Antibody Fv substitutions against a 4Fe-4S dicluster domain protein from Malacoplasma

The starting design is an antibody Fv modelled against a 4Fe-4S dicluster domain protein from Malacoplasma, possibly a single domain of it. All structures and outcomes here are computed predictions, and none has been checked by experiment.

Target: MKTEERLLAVTDQNKCEGCKMCINVCPTNSIRIVNNKSIIDDTCIACGACVNICPKEAIDLKMVITKIDE

Starting design: VH: EVQLVESGGGLVQPGGSLRLSCATSGYTYEYYNLHWMRQAPGKGLEWVAGITYADSYASYADSVKGRFTISVDKSKNTLYLQMNSLRAEDTAVYYCARYNYGRRSRKGLRKMVWGQGTLVTVSS VL: DIQMTQSPSSLSASVGDRVTITCRASQDIYDNLNWYQQKPGKAPKLLIYYASTLQSGVPSRFSGSGSGTDYTLTISSLQPEDFATYYCQQAVRYLWTFGAGTKVEIK

The predicted pose of the binder on its target:
């Protein structure tokens, strides 16, 4: 199994209040609501649209380790 | 300070190819997206293509899709636009730009930085 | 695509006048609206981002307002150096679009 470092949007679960505004701006439909919080999956392209729109400033771009199919 | 310098513009015949370069300078920790815009003589601004710096994810305007390729060489800090199958309507000044996407409360140095532009003329 | 409709296409005004330029998006852009000034032969200059935030170094006579689909650039007291073409641009999505521009001419 191979891994890579990727820049992805990540939601701070303590700050997010589930307003869903970020879903409306995601060009790759990478965001869903789970337990009234946004979760971004690894189809994110790190465009920053959700970071800009979040009224609670709950989303940042962070380097994460993801798995590559083998 | 971040600076963007375009090069590679010139005169080319319809159906020809041209590669634009955008040299970026200045060190930064900030993650950002890179873009090409263009402006035909006497016309407004048009977005052409964008690329995420981190993942090199490219997007294109419908008018150039399939003909233009945006890319970045991270080792050279250089943004490229490969233009193939050029048409007269591609005649424009081409600008590269860097967009700093941060939180609205963040005090950024400059949200958007444009290059000076390079002229591409497609004419028989 | 998000279409940006900018009006008027041109206007003439005197030094000291209040100038208002409008921009309408085809859908909500959540304040992700930039305003640019462009003088002949020059690259565009960012004036305002996020609908109302003034870029550093831009005179305070420039202001932006609006929300949803309707946005406005205001020049409170037009100066001779303000004759230029002004563009709005949405940045809500990765695929950016610009308004057609407003040419401001000084009488």
């Amino acid at each position: 199994m191979k891994t890579e470092e990727r820049l992805l949007a990540v939601t701070d679960q303590n700050k997010c209040e589930g307003c869903k505004m970020c879903i409306n701006v995601c060009p790759t439909n990478s965001i869903r609501i789970v337990n009234n919080k946004s979760i971004i999956d690894d189809t994110c392209i790190a465009c920053g649209a959700c970071v800009n729109i979040c009224p609670k400033e709950a989303i940042d771009l962070k380097m994460v380790i993801t798995k590559i199919d083998e | 300070e971040v600076q963007l310098v375009e090069s590679g513009g010139g005169l080319v015949q319809p159906g020809g190819s041209l590669r634009l370069s955008c040299a970026t300078s200045g060190y930064t920790y900030e993650y950002y997206n890179l873009h090409w815009m263009r402006q035909a003589p006497g016309k407004g601004l048009e977005w052409v293509a964008g690329i995420t710096y981190a993942d090199s994810y490219a997007s294109y305007a419908d008018s150039v899709k399939g003909r233009f390729t945006i890319s970045v060489d991270k080792s050279k800090n250089t943004l490229y636009l490969q233009m193939n199958s050029l048409r007269a309507e591609d005649t424009a000044v081409y600008y590269c730009a860097r967009y700093n996407y941060g939180r609205r409360s963040r005090k950024g140095l400059r949200k958007m930085v444009w290059g000076q532009g390079t002229l591409v003329t497609v004419s028989s | 695509d998000i279409q940006m409709t900018q009006s008027p296409s041109s206007l003439s005004a005197s030094v000291g006048d209040r100038v208002t330029i409008t921009c309408r998006a085809s859908q909500d852009i959540y304040d992700n609206l930039n305003w640019y000034q462009q003088k002949p032969g020059k690259a565009p200059k960012l004036l305002i981002y996020y609908a109302s935030t003034l870029q550093s170094g831009v005179p305070s006579r420039f202001s932006g307002s609006g929300s949803g689909t309707d946005y406005t650039l205001t020049i409170s007291s037009l100066q001779p150096e303000d004759f230029a073409t002004y563009y709005c641009q949405q940045a809500v999505r990765y695929l950016w679009t610009f308004g057609a521009g407003t040419k401001v001419e000084i009488k």

Binder residues are marked HC (heavy chain) or LC (light chain) and numbered sequentially along each chain; unmarked residues are the target's. HC N33, HC T52, HC Y101 and LC Y94 gather around C47 in a target loop. CDR-H2 reaches the strand carrying R6 and L7, CDR-H3 extends to E57 and D60, and the light chain lies against helical residues including N24, V25, N52 and I53.

1. HC Y99Q replaces a CDR-H3 tyrosine that only grazes N52. The variant ranks worse than the starting design. It has no reliable modelled pose, and so marginal a contact does not explain the loss.

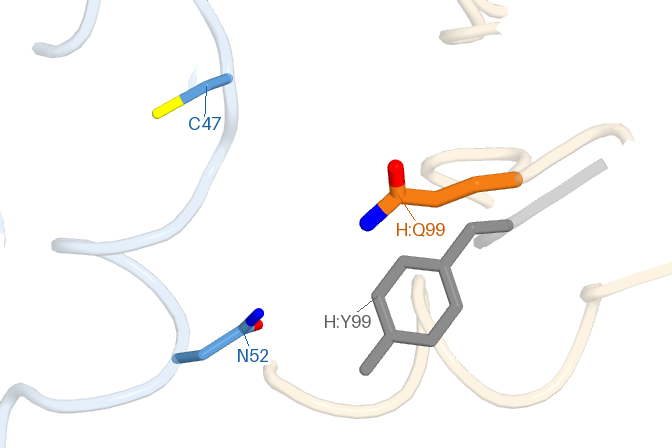
HC Y99Q near C47 and N52, with the old side chain gray, the new one orange and target residues blue. Throughout, dashed lines are the polar contacts of just the one model drawn; the description keeps to bonds found in a majority of the models.

2. HC Y101F removes the hydroxyl from a CDR-H3 ring that packs against C47, G48 and L61 and hydrogen-bonds to the A46 backbone. The variant is predicted to bind better and becomes the running best. Phenylalanine keeps the packing, while HC T52 gains a hydrogen bond to the I45 backbone and HC G102 a backbone bond to N52. Burying a hydroxyl on this largely nonpolar patch may cost more than its bond repays.

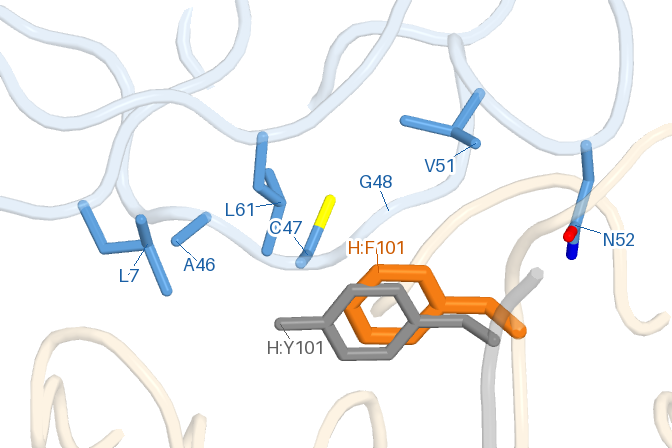
HC Y101F with A46, C47, G48 and L61.

3. HC F101Y/LC V92L restores that hydroxyl and enlarges a CDR-L3 valine resting on V25. The pair ranks worse. Leucine additionally reaches I53, but the tyrosine leaves C47 and L61 for A49 and N52. The hydroxyl is a plausible cause, given variant 2, although the leucine's share is unknown.

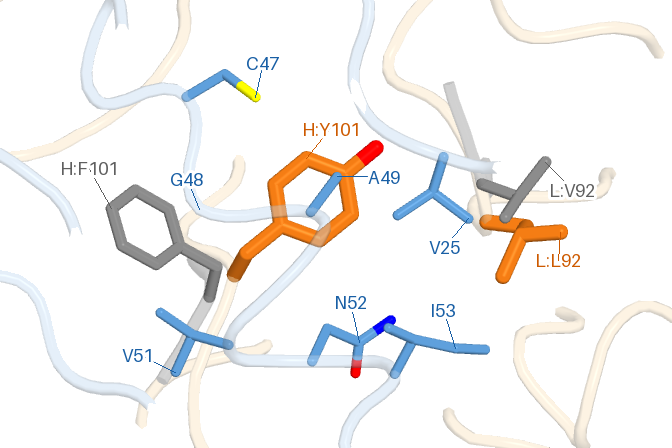
HC F101Y/LC V92L with V25, C47, G48, N52 and I53.

4. HC Y99F/LC R93Y changes a tyrosine now hydrogen-bonded to N52 and a CDR-L3 arginine lying against V25. Predicted binding is far worse. No dependable pose emerges, and either the missing hydroxyl or the new light-chain ring could be responsible.

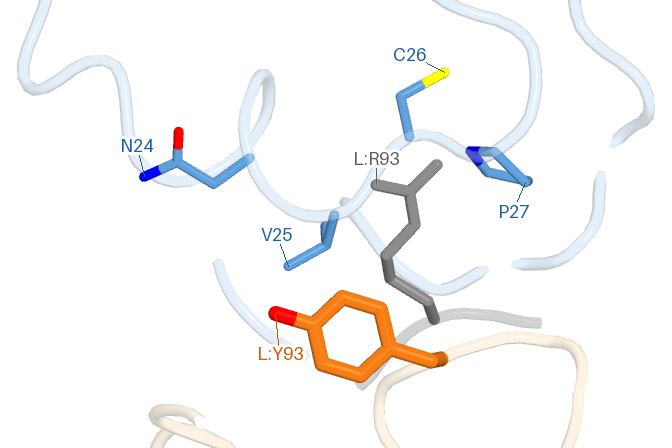
LC R93Y with N24, V25, C26 and P27.

5. HC Y31L/T52H alters a CDR-H1 tyrosine touching L61 and the CDR-H2 threonine that lies along I45, A46 and C47, bonded to the I45 backbone. This variant ranks far worse. Its placement is uncertain; histidine may be too bulky so close to the loop, but it is not tried alone.

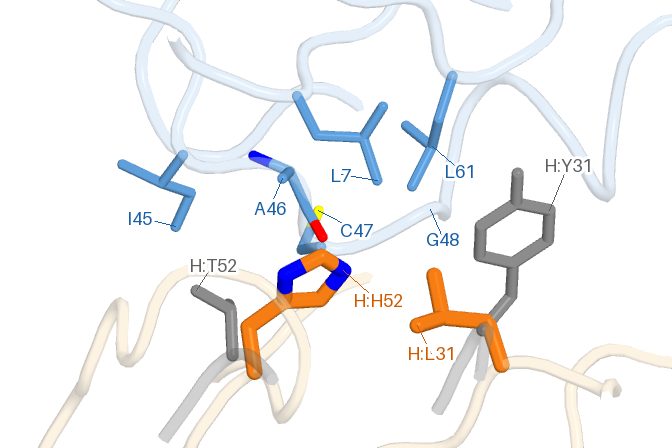
HC Y31L/T52H laid onto the earlier design's pose, with L7, I45, A46, C47 and L61.

6. HC D55Q/LC N32F replaces a CDR-H2 aspartate salt-bridged to R6 and a CDR-L1 asparagine that just brushes I53. The combination is expected to enhance affinity and becomes the running best. Glutamine hydrogen-bonds to R6 and the backbones of L7 and C44 and packs against I45 and A46, while phenylalanine covers N52 and I53. A longer amide that both donates and accepts hydrogen bonds may outweigh the salt bridge, though the ring could equally supply the gain.

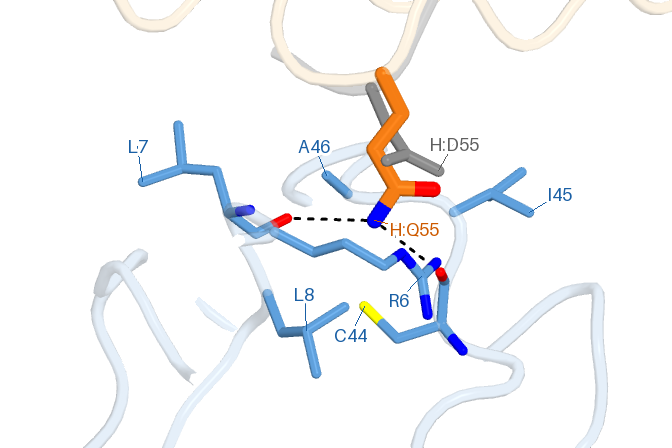
HC D55Q with R6, L7, C44, I45 and A46.

7. HC S105Y enlarges a CDR-H3 serine that hydrogen-bonds to E57 through both side chain and backbone. The variant is predicted to bind worse. Tyrosine finds no lasting contact, and neighbouring HC R104 loses I53 and P55, suggesting that the ring displaces this stretch of the loop.

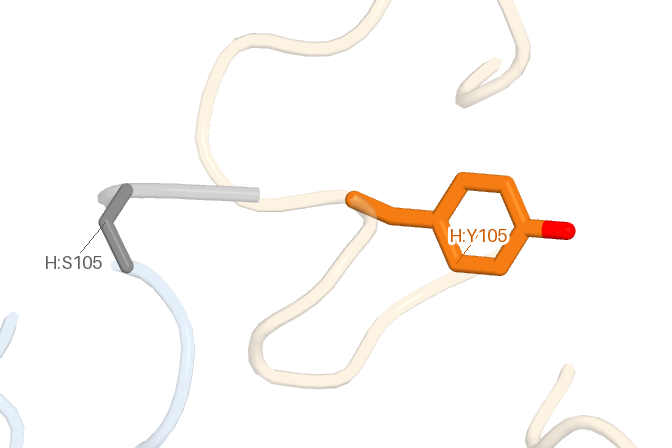
HC S105Y, with the old binder laid onto the new pose and no target residue close enough to be drawn.

8. HC Q55G/F101Y removes the glutamine side chain spanning R6, L7 and the C44 loop, and adds a hydroxyl to the ring on C47, G48 and L61. The result ranks far worse. Glycine makes no stable contact and tyrosine again leaves C47 and L61, so both substitutions probably contribute.

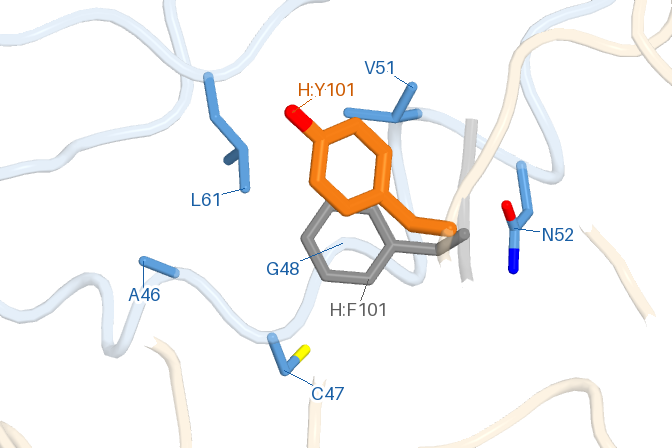
HC F101Y with C47, G48, N52 and L61.

9. HC Q55D/F101Y returns the same two positions, which contact R6, L7, the C47 loop and L61, to their starting residues. It is expected to reduce affinity greatly, and yields no trustworthy pose. LC F32 is still present, so it evidently cannot make up for both reversions.

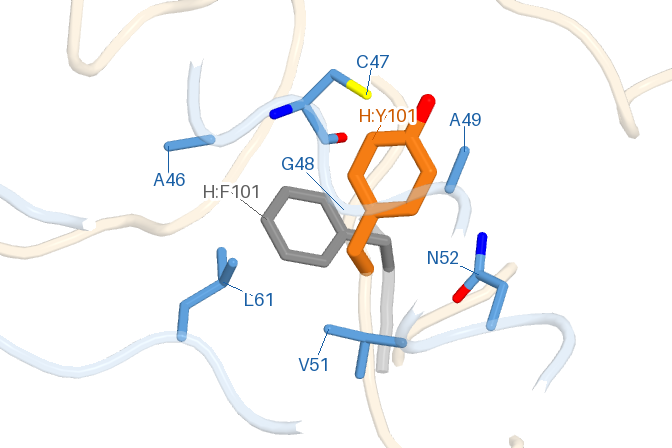
HC F101Y with A46, C47, G48 and L61.

10. HC Y31R puts a positive charge in place of the tyrosine resting on L61. The variant ranks better and is carried forward as the running best. Arginine still packs against L61, and adds a hydrogen bond to its backbone and a salt bridge with D60. Its long aliphatic stem and charged tip appear well matched to these adjacent nonpolar and acidic residues.

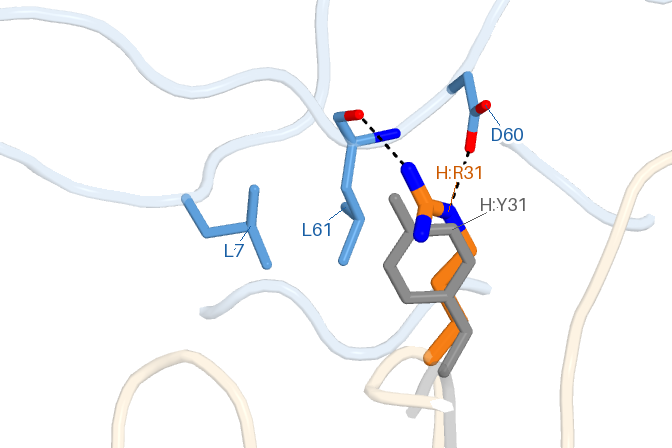
HC Y31R with L7, D60 and L61.

11. HC Y99Q is tried in this newer background, where the tyrosine hydrogen-bonds to N52. Predicted binding is worse. Glutamine keeps no steady hold on the target, perhaps because it lacks the ring's reach and rigidity.

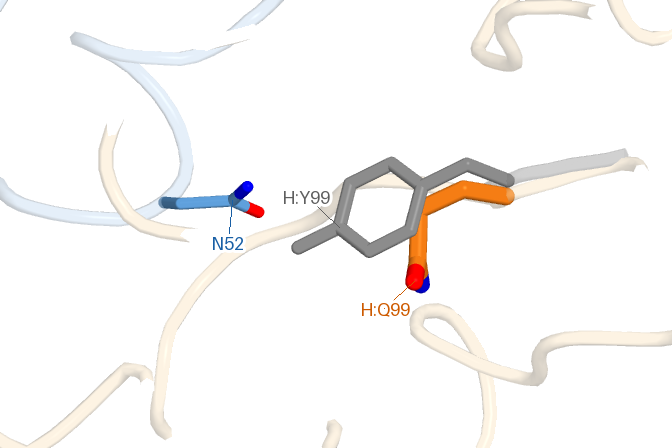
HC Y99Q with N52.

12. HC R103W/LC W96T replaces a CDR-H3 arginine that lies against E57, close to the like-charged K15, and a CDR-L3 tryptophan with no persistent target contact. The pair is predicted to bind better and becomes the running best. The new tryptophan packs against E57 and D60 and hydrogen-bonds to the I59 backbone, while threonine stays out of contact. Relief of repulsion from K15 and broader packing are likely reasons, but an indirect light-chain effect cannot be excluded.

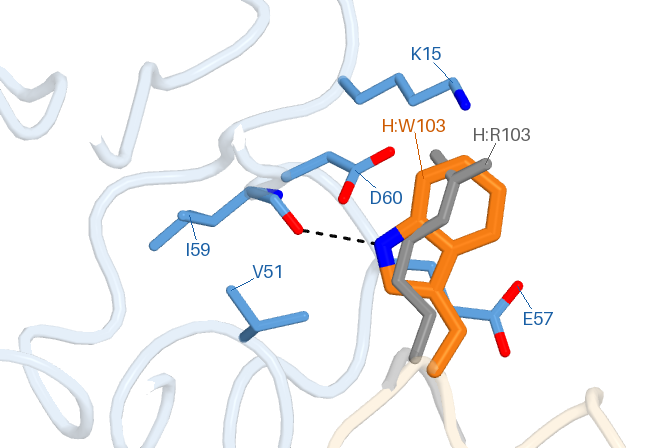
HC R103W with K15, E57, I59 and D60.

13. HC G102L adds a side chain to the CDR-H3 glycine whose backbone bonds to N52. The variant ranks far worse. That bond survives, but leucine gains nothing and HC R104 loses its backbone bond to E57. The loop may depend on glycine's small size or conformational freedom.

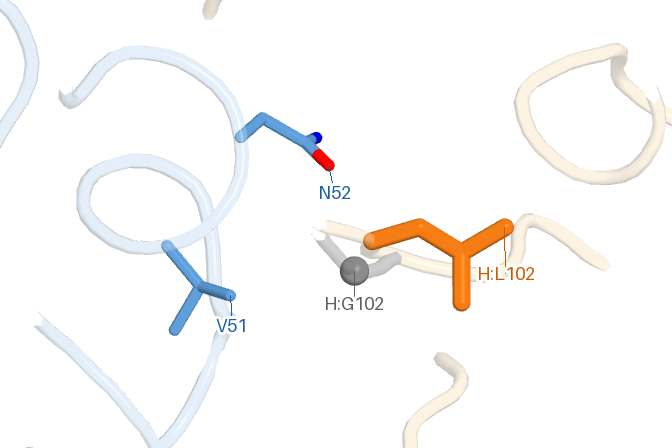
HC G102L with V51 and N52.

14. HC E30L/F101I changes a CDR-H1 glutamate touching L7 and the phenylalanine that now covers C47, G48, V51 and L61. The combination is expected to reduce affinity. Leucine loses L7, and isoleucine keeps the ring's contacts except L61. The smaller, branched side chain may span the patch less well, although the two effects are not separated.

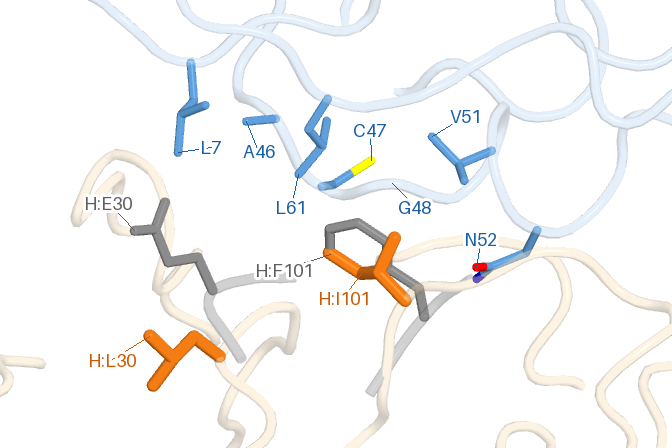
HC E30L/F101I with L7, C47, G48, V51 and L61.

15. HC Y99K offers a flexible amine in place of the tyrosine bonded to N52. It ranks worse. Lysine forms no lasting contact, so the ability to donate a hydrogen bond seems insufficient here.

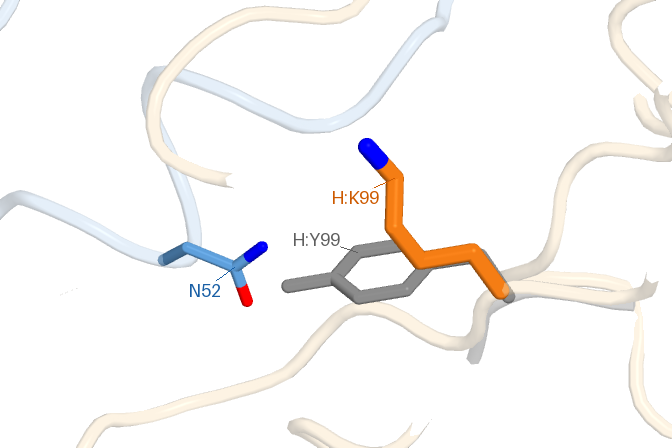
HC Y99K with N52.

16. HC S105R/LC Y94W replaces the serine bonded to E57 and a CDR-L3 tyrosine packed against I45 and C47. The variant is predicted to bind worse. Arginine keeps the backbone bond and forms a salt bridge with E57, while tryptophan retains C47 but trades I45 for P27. These contacts look reasonable and do not clearly explain the result.

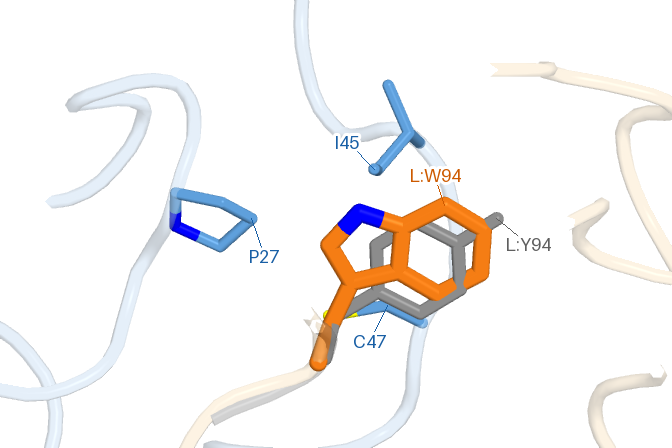
LC Y94W with P27, I45 and C47.

17. HC Y99L puts an aliphatic side chain where tyrosine bonds to N52. The substitution is expected to reduce affinity. Leucine makes no steady target contact. Together with the other replacements here, this suggests that tyrosine both presents a hydroxyl and helps support CDR-H3.

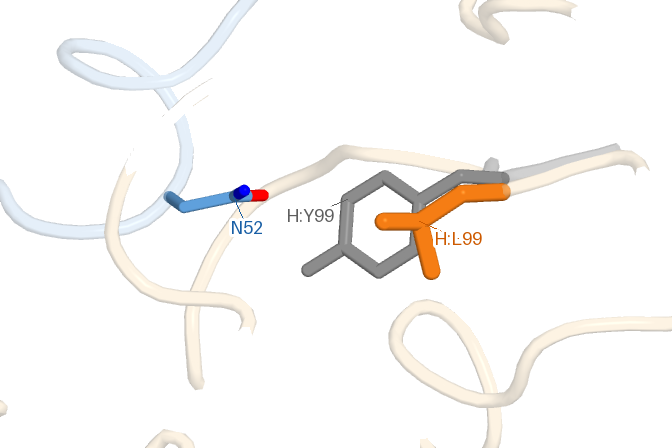
HC Y99L with N52.

The best design overall is variant 12, which carries HC Y31R/D55Q/Y101F/R103W and LC N32F/W96T. It ranks far better than the starting design, and its interface is predicted with confidence.

Final design: VH: EVQLVESGGGLVQPGGSLRLSCATSGYTYERYNLHWMRQAPGKGLEWVAGITYAQSYASYADSVKGRFTISVDKSKNTLYLQMNSLRAEDTAVYYCARYNFGWRSRKGLRKMVWGQGTLVTVSS VL: DIQMTQSPSSLSASVGDRVTITCRASQDIYDFLNWYQQKPGKAPKLLIYYASTLQSGVPSRFSGSGSGTDYTLTISSLQPEDFATYYCQQAVRYLTTFGAGTKVEIK

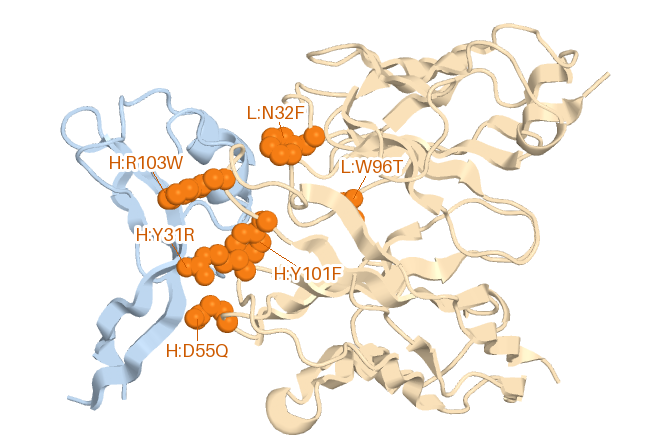
The whole final complex, with the target pale blue, the binder pale orange and side chains that differ from the start as orange spheres.

Against this target, the predictions favor a nonpolar aromatic ring at HC 101, spanning C47, G48, V51 and L61, and an arginine at HC 31 that engages both D60 and L61. HC N33, HC T52 and LC Y94 complete the hold on the C47 loop. Around N52 and E57, the models prefer to keep tyrosine at HC 99, glycine at HC 102 and serine at HC 105. They also favor glutamine at HC 55 beside R6 and L7, phenylalanine at LC 32 over N52 and I53, and tryptophan at HC 103 against E57 and D60, although each arrives with a second substitution. The changes to avoid, by these predictions, are a hydroxyl on the HC 101 ring, replacement of HC Y99, bulk at HC 102 or HC 105 and, more tentatively, bulk at HC 52 or a positive charge near K15.